# Designing a minibinder for Dictyoglomus FolD

The binder covers a surface of the bifunctional protein FolD from Dictyoglomus, where helices, short strands and loops mix hydrophobic patches with charged side chains. All structures and binding outcomes here are computed, not measured.

Target sequence: MGVILEGKPVAEKLEKEIKEKIQFYKSQGVIPTLCIVKVGKNAEAEAYAKSIEKFFSKIGINIERKNFNEEISLVDFKKIMKELEEDSAIHGVLILRPLPEELERGKAFQFLPTKKDVEGVTYENLGRLLVGEDSFHPCTPQAVLELLDFYQIPVEGKNVVVVGRSISVGKPLSLLLLNRNATITVCHSKTKNLVEFTKKAEILIVAIGKPYFVGKDMVGEGQVIIDVGTNVVDGKLVGDVNFEEVKDKVEYITPVPGGIGVITTRVLAMNLLKAVKKVEA

Starting binder, 91 residues: DDDDDDDEELFLLLAALAKQLRKKKKKKKKNGDDEDDEEIDREENMFESLIERLDKMSSDGDDDAMEFAQALAQQFYGGDDDDDDFRRFLR

Predicted structure:
């Protein structure tokens, strides 16, 4: 049976560091503040916003909400982003999806102030990530790195396979691992002979959003399996990896729930604190 | 244990309703039926009520409720011209 790489110990370690930094900033008269921006009505986005509010409030981060009608123009949205850039009381900005089509077409996420882009979604932050310069890393990719570091799983020189190529997870994660000297293979739905790549991986990371996709026939002994997927099936949170089929064939495996997903909100808080430093500089 | 059953029932209702709402909104964009607007509004109100229950359950470090809310929201993170076949969940 493989060793289970639980996310909670990682989250607890990060949360301790976060609370220390928050107390430091508060002793300097600075209250770390995240502005959550939502456009239109979307209950799933509202649920996410509320979960962030509850967690951040518990650890001492202030939340401001800015909710806009779905008919807001691109021009007005850009003006709001400029106001958020200039407001020294707001350290980070999180724009919730979905955005109305007009804003998506106008690339509204790129109006985020780069120094307050706590999810690392701007082209400048992604570009800095690519070249290995200081940047905000997207939260889920960074959560994978935090877990690997915590459990002392080295990536340098390793054959690392990332299944999934989204701009929010697979692509930035692949670049972060490449910058750590991993040998990266990125697989996706157009990959021929996918099993050939997944079985040869020393570290297999699955981020495709398809429940139970990776089964026993796609993995082998000695592997580290990182399940980034978070899928809801019959009211239960499950991963992209069939945990029950895979756990006895591999060396290390993350669970879902209780794996990467537990860490991501702590990474968001860490990014906010990084933004506090930049804003207060 | 009884608290666990209540959590599971809420999560099941949220997942089912979210899936149903996405289907109806997708069909509305194609057809533009006014009758669908009233049904969609009623179901969105019900979904918001269930979200309020989720919010109460996610008090003080309930990681399961927090991860579930995050998973529901993550349905939209794959809208960047990714491999959509891999990013469909709750369908």
């Amino acid at each position: 049976m493989g060793v289970i790489l639980e996310g909670k110990p990682v989250a607890e370690k990060l949360e301790k560091e976060i609370k220390e930094k928050i107390q430091f900033y508060k002793s300097q008269g600075v209250i770390p503040t995240l502005c959550i921006v939502k456009v239109g009505k979307n209950a799933e986005a509202e649920a996410y916003a509320k979960s962030i509010e509850k967690f951040f409030s518990k650890i001492g981060i202030n939340i401001e909400r800015k909710n806009f009608n779905e008919e807001i123009s691109l021009v007005d949205f850009k003006k709001i982003m400029k106001e958020l850039e200039e407001d020294s009381a707001i350290h980070g900005v999180l724009i919730l999806r979905p955005l109305p089509e007009e804003l998506e077409r106008g690339k509204a996420f790129q109006f985020l102030p780069t120094k307050k882009d706590v999810e690392g979604v701007t082209y400048e932050n992604l570009g800095r990530l690519l070249v290995g310069e200081d940047s905000f890393h997207p939260c889920t990719p960074q959560a994978v790195l935090e877990l690997l570091d915590f459990y002392q799983i080295p990536v340098e020189g390793k054959n690392v396979v990332v299944v999934g190529r989204s701009i929010s997870v697979g692509k930035p994660l692949s670049l972060l691992l490449l910058n750590r000297n991993a040998t990266i293979t990125v697989c996706h739905s157009k990959t021929k002979n996918l099993v050939e790549f997944t079985k040869k991986a020393e570290i297999l990371i699955v981020a495709i959003g398809k429940p139970y996709f990776v089964g026993k026939d796609m993995v082998g002994e000695g592997q580290v399996i990182i399940d980034v997927g978070t899928n809801v099936v019959d009211g239960k949170l499950v991963g992209d990896v069939n945990f029950e089929e895979v756990k006895d064939k591999v060396e290390y495996i993350t669970p879902v729930p209780g794996g990467i997903g537990v860490i991501t909100t702590r990474v968001l808080a860490m990014n906010l604190l990084k933004a506090v430093k930049k804003v207060e500089a | 244990d009884d608290d666990d059953d209540d959590d599971e029932e809420l999560f099941l209702l949220l997942a089912a309703l979210a899936k149903q709402l996405r289907k109806k909104k997708k069909k509305k964009k194609k057809n533009g039926d006014d009758e669908d607007d009233e049904e969609i509004d009623r179901e969105e109100n019900m979904f918001e009520s269930l979200i309020e229950r989720l919010d109460k359950m996610s008090s003080d470090g309930d990681d399961d409720a927090m991860e579930f809310a995050q998973a529901l929201a993550q349905q939209f993170y794959g809208g960047d011209d990714d491999d959509d076949d891999f990013r469909r969940f709750l369908r």

Each trial edits the template, the best design so far, and is compared with it. Edited positions belong to the binder, and the residues they contact belong to the target.

## Helix 3 and the binder's tail

Problem: What does L72->N do in helix 3?

Solution: The variant is predicted to bind worse and is dropped. L72 packs against target E44. A polar amide may suit that spot less well, but the new pose is too uncertain to tell.

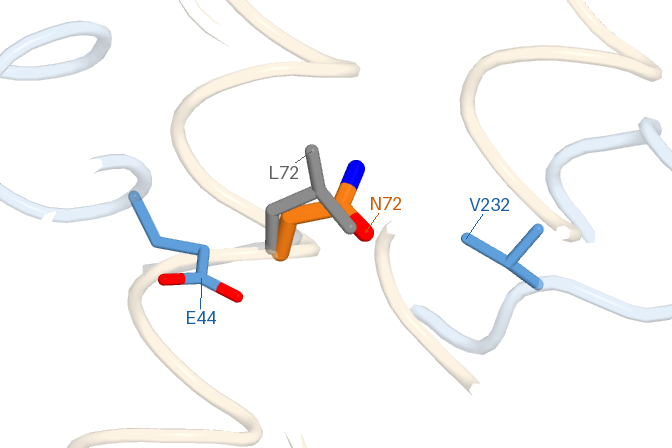
L72->N near target E44 and V232, with the old side chain gray, the new one orange and target residues blue. Throughout, dashed lines are the polar contacts of just the one model drawn; only those that persist from model to model count as bonds in the text.

Problem: How does A15->V/F86->Y/R87->N fare in helices 1 and 4?

Solution: Predicted binding is reduced, so the template stays. A15 and R87 only graze the target, while F86 rests against H188, S189, I208 and F213. With no reliable new pose, the cause is unclear.

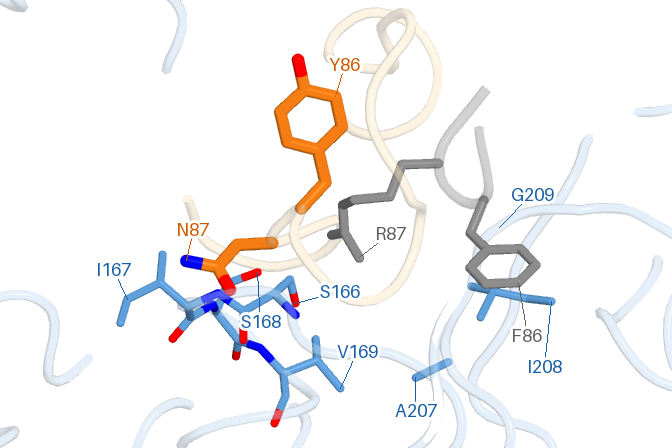
F86->Y/R87->N laid onto the earlier pose, near target I167, I208 and G209.

Problem: What follows from D83->N/F89->S, in the loop after helix 3 and in helix 4?

Solution: Predicted binding is about unchanged, and neither edit is kept. D83 hydrogen-bonds to target S189, and F89 has no stable partner. An amide could also form such bonds, but its placement is uncertain.

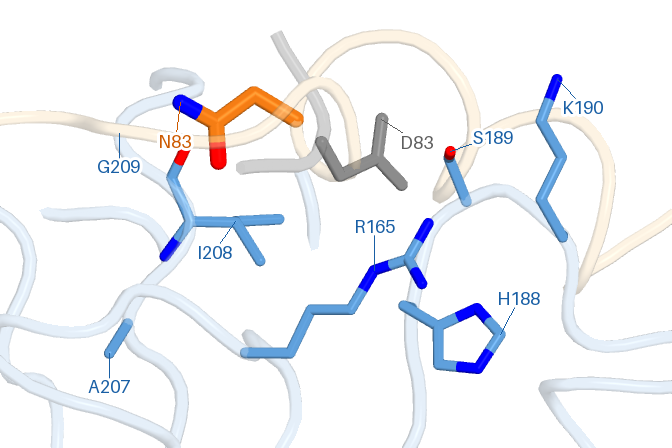
D83->N laid onto the earlier pose, near target R165, H188 and S189.

Problem: Does L90->A matter in helix 4?

Solution: The predicted effect is neutral, and the template stands. L90 makes no lasting contact, so trimming it probably costs little, though this pose is also unreliable.

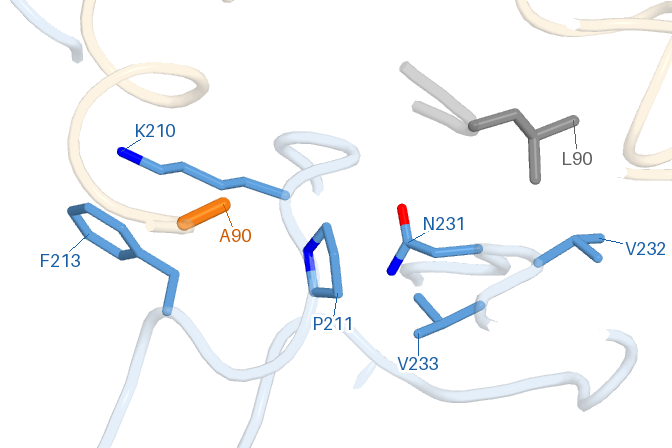
L90->A laid onto the earlier pose, near target K210, F213 and V232.

Problem: What about F86->W/F89->N in the same helix?

Solution: The variant is predicted to bind about equally well and is set aside. The larger ring keeps the partners of F86 and adds V163, L194 and K210, while position 89 stays unengaged. Elsewhere, one salt bridge forms and another breaks. The wider packing brings no evident net gain.

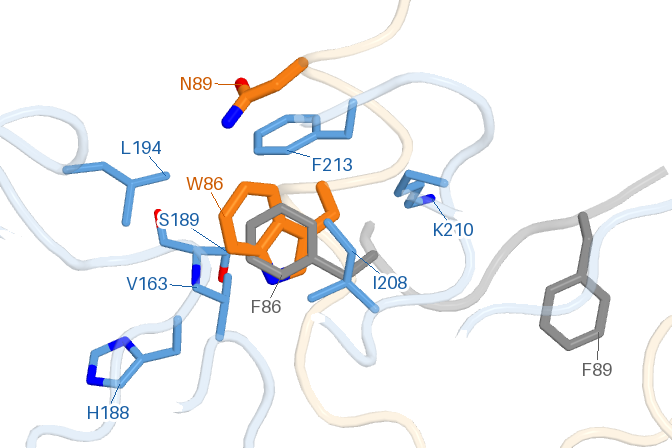
F86->W/F89->N with target V163, H188, I208 and F213.

## Helix 3, its neighbouring helices and the following loop

Problem: What happens with F11->Y/F76->Q in helices 1 and 3?

Solution: Predicted binding is improved, and this becomes the template. Q76 keeps the packing on target E44 and adds a hydrogen bond to N42, so an amide seems to suit this polar edge. Y11 only brushes G235, where F11 packs. Binder E52 also gains a salt bridge to K50. Neither edit is tested alone.

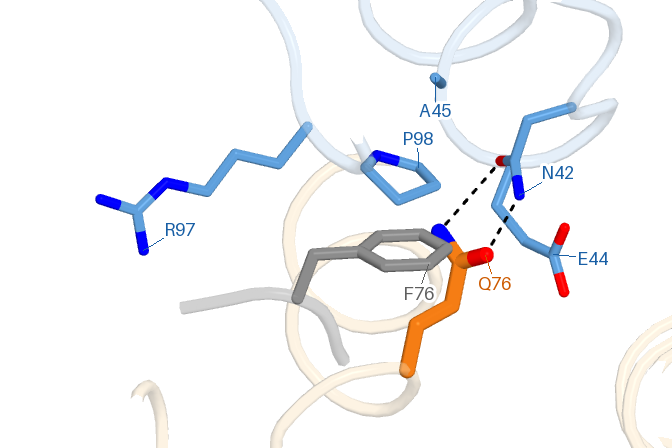
F76->Q near target N42 and E44, with the old binder laid onto the new pose.

Problem: What does D82->Y do in the loop?

Solution: Predicted binding is essentially unchanged, so the edit is not kept. The aspartate skims R165 and S189, whereas the tyrosine lies against I208, apparently too little to matter.

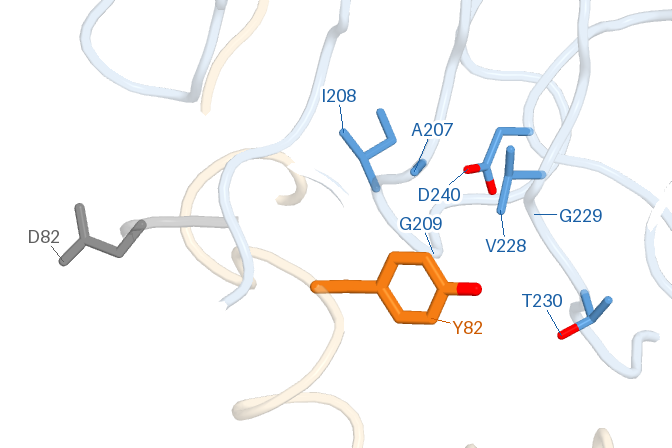
D82->Y near target I208 and T230, with the old binder laid onto the new pose.

Problem: How does A69->I fare in helix 3?

Solution: It is expected to be a stronger binder and is carried forward. Alanine packs on target A47, and isoleucine reaches Y48 as well, probably filling more of a hydrophobic patch. The pose shifts, and binder E52 loses its salt bridge.

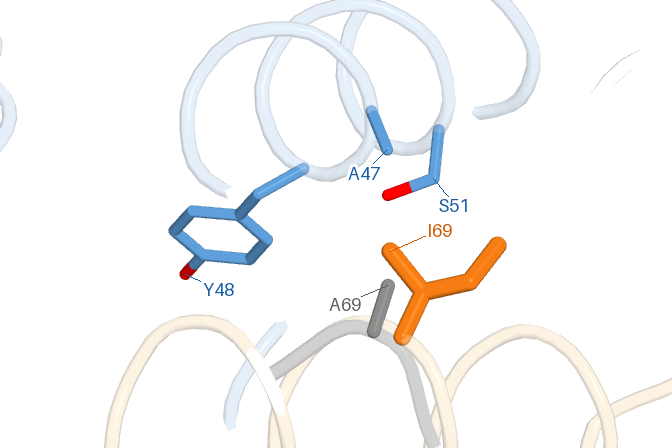
A69->I with target A47, Y48 and S51.

Problem: What comes of Y77->L/D82->Y, in helix 3 and the loop?

Solution: The predicted effect is positive, and both edits are kept. L77 still packs on R97 and P98, though the tyrosine's hydrogen bond to the R97 backbone goes.

The pose shifts, and position 82, previously unengaged, settles against V163, H188, S189, I208, K210 and F213, much of the site first held by binder F86. The backbones of binder D81 and Y82 hydrogen-bond to that of R165. Since D82->Y alone is neutral on an earlier template, any benefit from it probably depends on context.

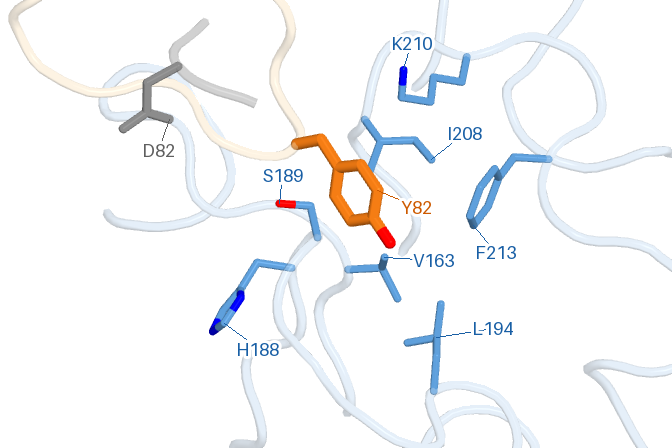
D82->Y near target H188, I208 and F213, with the old binder laid onto the new pose.

Problem: And D55->L/A73->F in helices 2 and 3?

Solution: The pair is predicted to bind better and joins the template. L55 trades a salt bridge with K54 for packing on K50, S51 and K54, plus a backbone hydrogen bond. F73 keeps alanine's partners, target E44 and Y48, and extends to A45, L96 and R97. Greater nonpolar burial plausibly helps, though the credit cannot be divided.

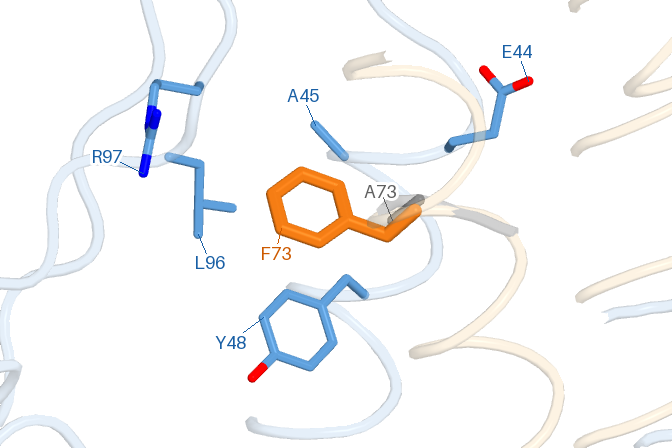
A73->F with target E44, A45, Y48, L96 and R97.

## The start of helix 3 and flanking positions

Problem: What does M66->H/F68->V/Q70->G do to helix 3?

Solution: It is expected to be a weaker binder and is discarded. H66 gains a hydrogen bond to S51 and packing on Y48 but leaves F55. V68 only grazes V232, where phenylalanine packs. G70 gives up glutamine's hydrogen bond to T264, and glycine tends to destabilize helices. Any of these could contribute.

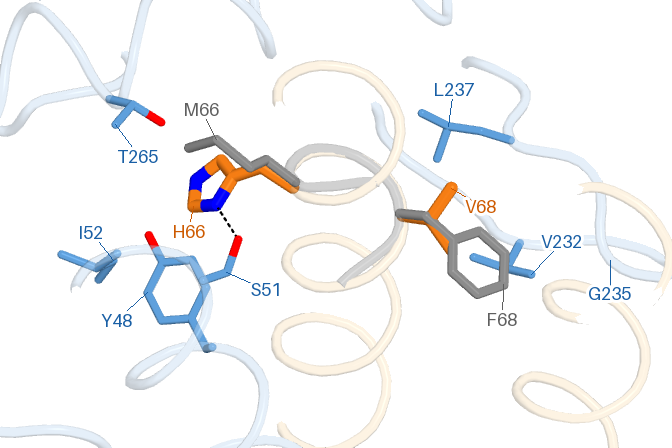
M66->H/F68->V with target Y48, S51, V232 and T265.

Problem: How does F68->L/Q75->E/R88->S fare in helices 3 and 4?

Solution: The predicted effect is negative, so the template stays. L68 keeps V232 but exchanges G235 for L237. E75 still packs on V232 and hydrogen-bonds to its backbone, while position 88 remains unengaged. Binder D81 and D83 lose hydrogen bonds, but the contacts single out no cause.

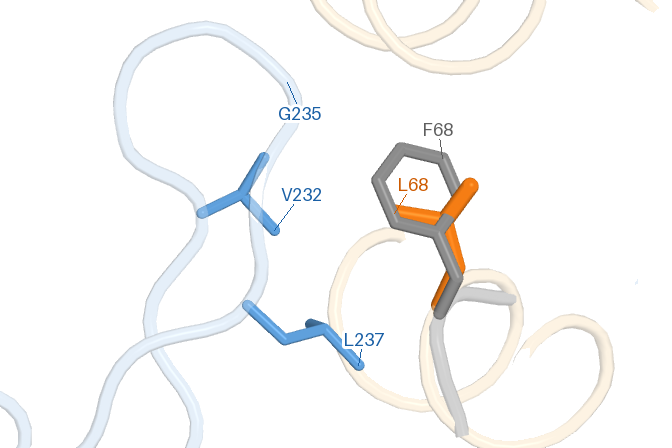
F68->L with target V232, G235 and L237.

Problem: What about G61->D in the loop before helix 3?

Solution: Predicted binding is about unchanged, and the edit is left out. Glycine skims K58 and aspartate skims K8, so the position seems peripheral. Binder D63 gains a salt bridge to K8 without evident benefit.

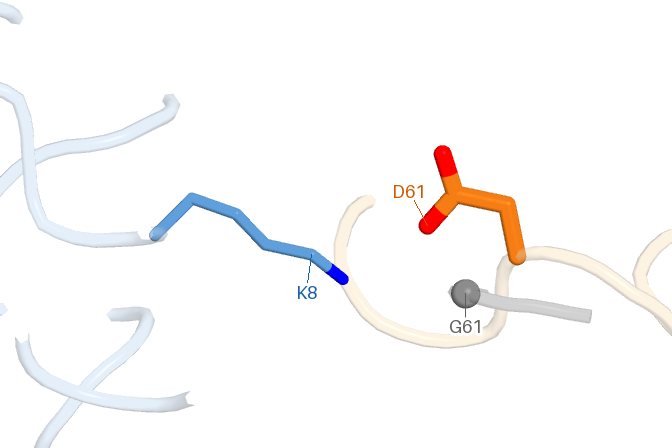
G61->D beside target K8.

Problem: What follows from K25->R/D64->I/Q74->R in helices 1 and 3?

Solution: Predicted binding is improved, and the edits are carried forward together. R25 forms a salt bridge with target E44, which lysine only brushes. R74 restores a hydrogen bond to T230 that Q74 has lost along the way. Position 64 goes from no steady contact to grazing L237. Arginine's reach may help at both of its sites.

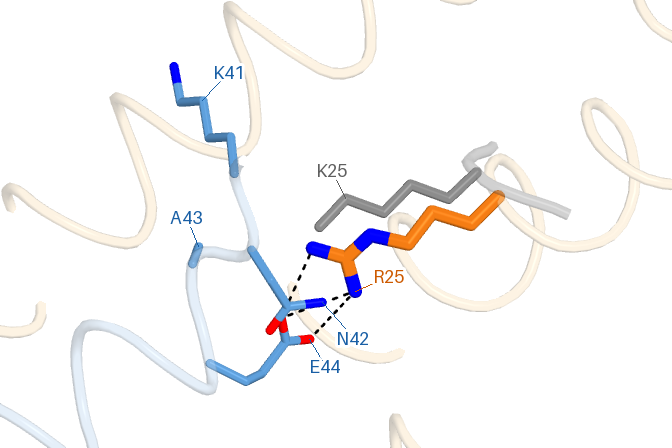
K25->R with target K41, N42, A43 and E44.

Problem: What does Y11->R/E67->Y/Y82->F do across helix 1, helix 3 and the loop?

Solution: The variant is predicted to bind far worse and is dropped. R11 loses only a marginal touch on G235, and F82 keeps most of tyrosine's partners. E67 hydrogen-bonds to the backbones of G258 and V262 and packs on P257, G261 and V262, whereas Y67 retains only the V262 packing. Binder Q70 also loses its bond to T264. A carboxylate suits exposed backbone amides, making E67->Y the likeliest cause, though it is not isolated.

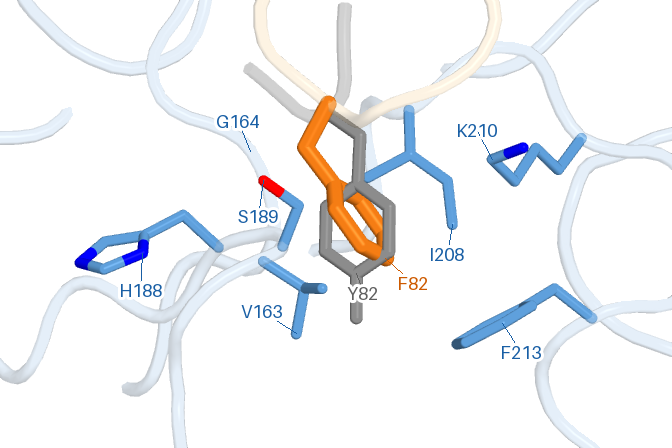
Y82->F with target V163, H188, I208 and F213.

## What the target wants

The best design is the template reached with K25->R/D64->I/Q74->R. It is predicted to bind far better than the start, with a confidently modelled interface.

Final sequence: DDDDDDDEELYLLLAALAKQLRKKRKKKKKNGDDEDDEEIDREENMFESLIERLLKMSSDGDDIAMEFIQALFRQQLGGDDYDDDFRRFLR

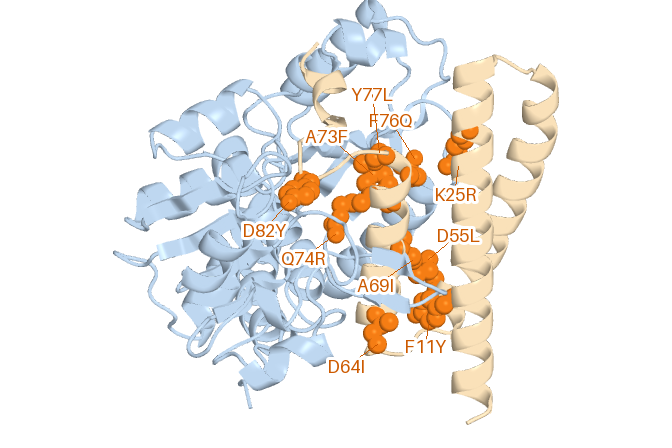
The final complex, with the target pale blue, the binder pale orange and side chains that differ from the start as orange spheres.

The predictions favor an interface carried by binder helix 3 and the following loop. Larger hydrophobic side chains, I69 and F73, suit the patch around target Y48, with L55 nearby and L77 on R97 and P98. An aromatic ring at binder position 82 fits between target H188, I208 and F213, given a suitable pose.

They also favor polar partners around that packing: binder E67 at the G258 and V262 backbones, Q70 at T264, R74 at T230, Q76 at N42 and R25 at target E44.

Avoid asparagine at binder position 72, and be wary of tyrosine at 67, glycine at 70 or a smaller residue at 68. Apart from A69->I, the favored edits, like most of these cautions, rest on combined changes, so their individual effects remain inferences.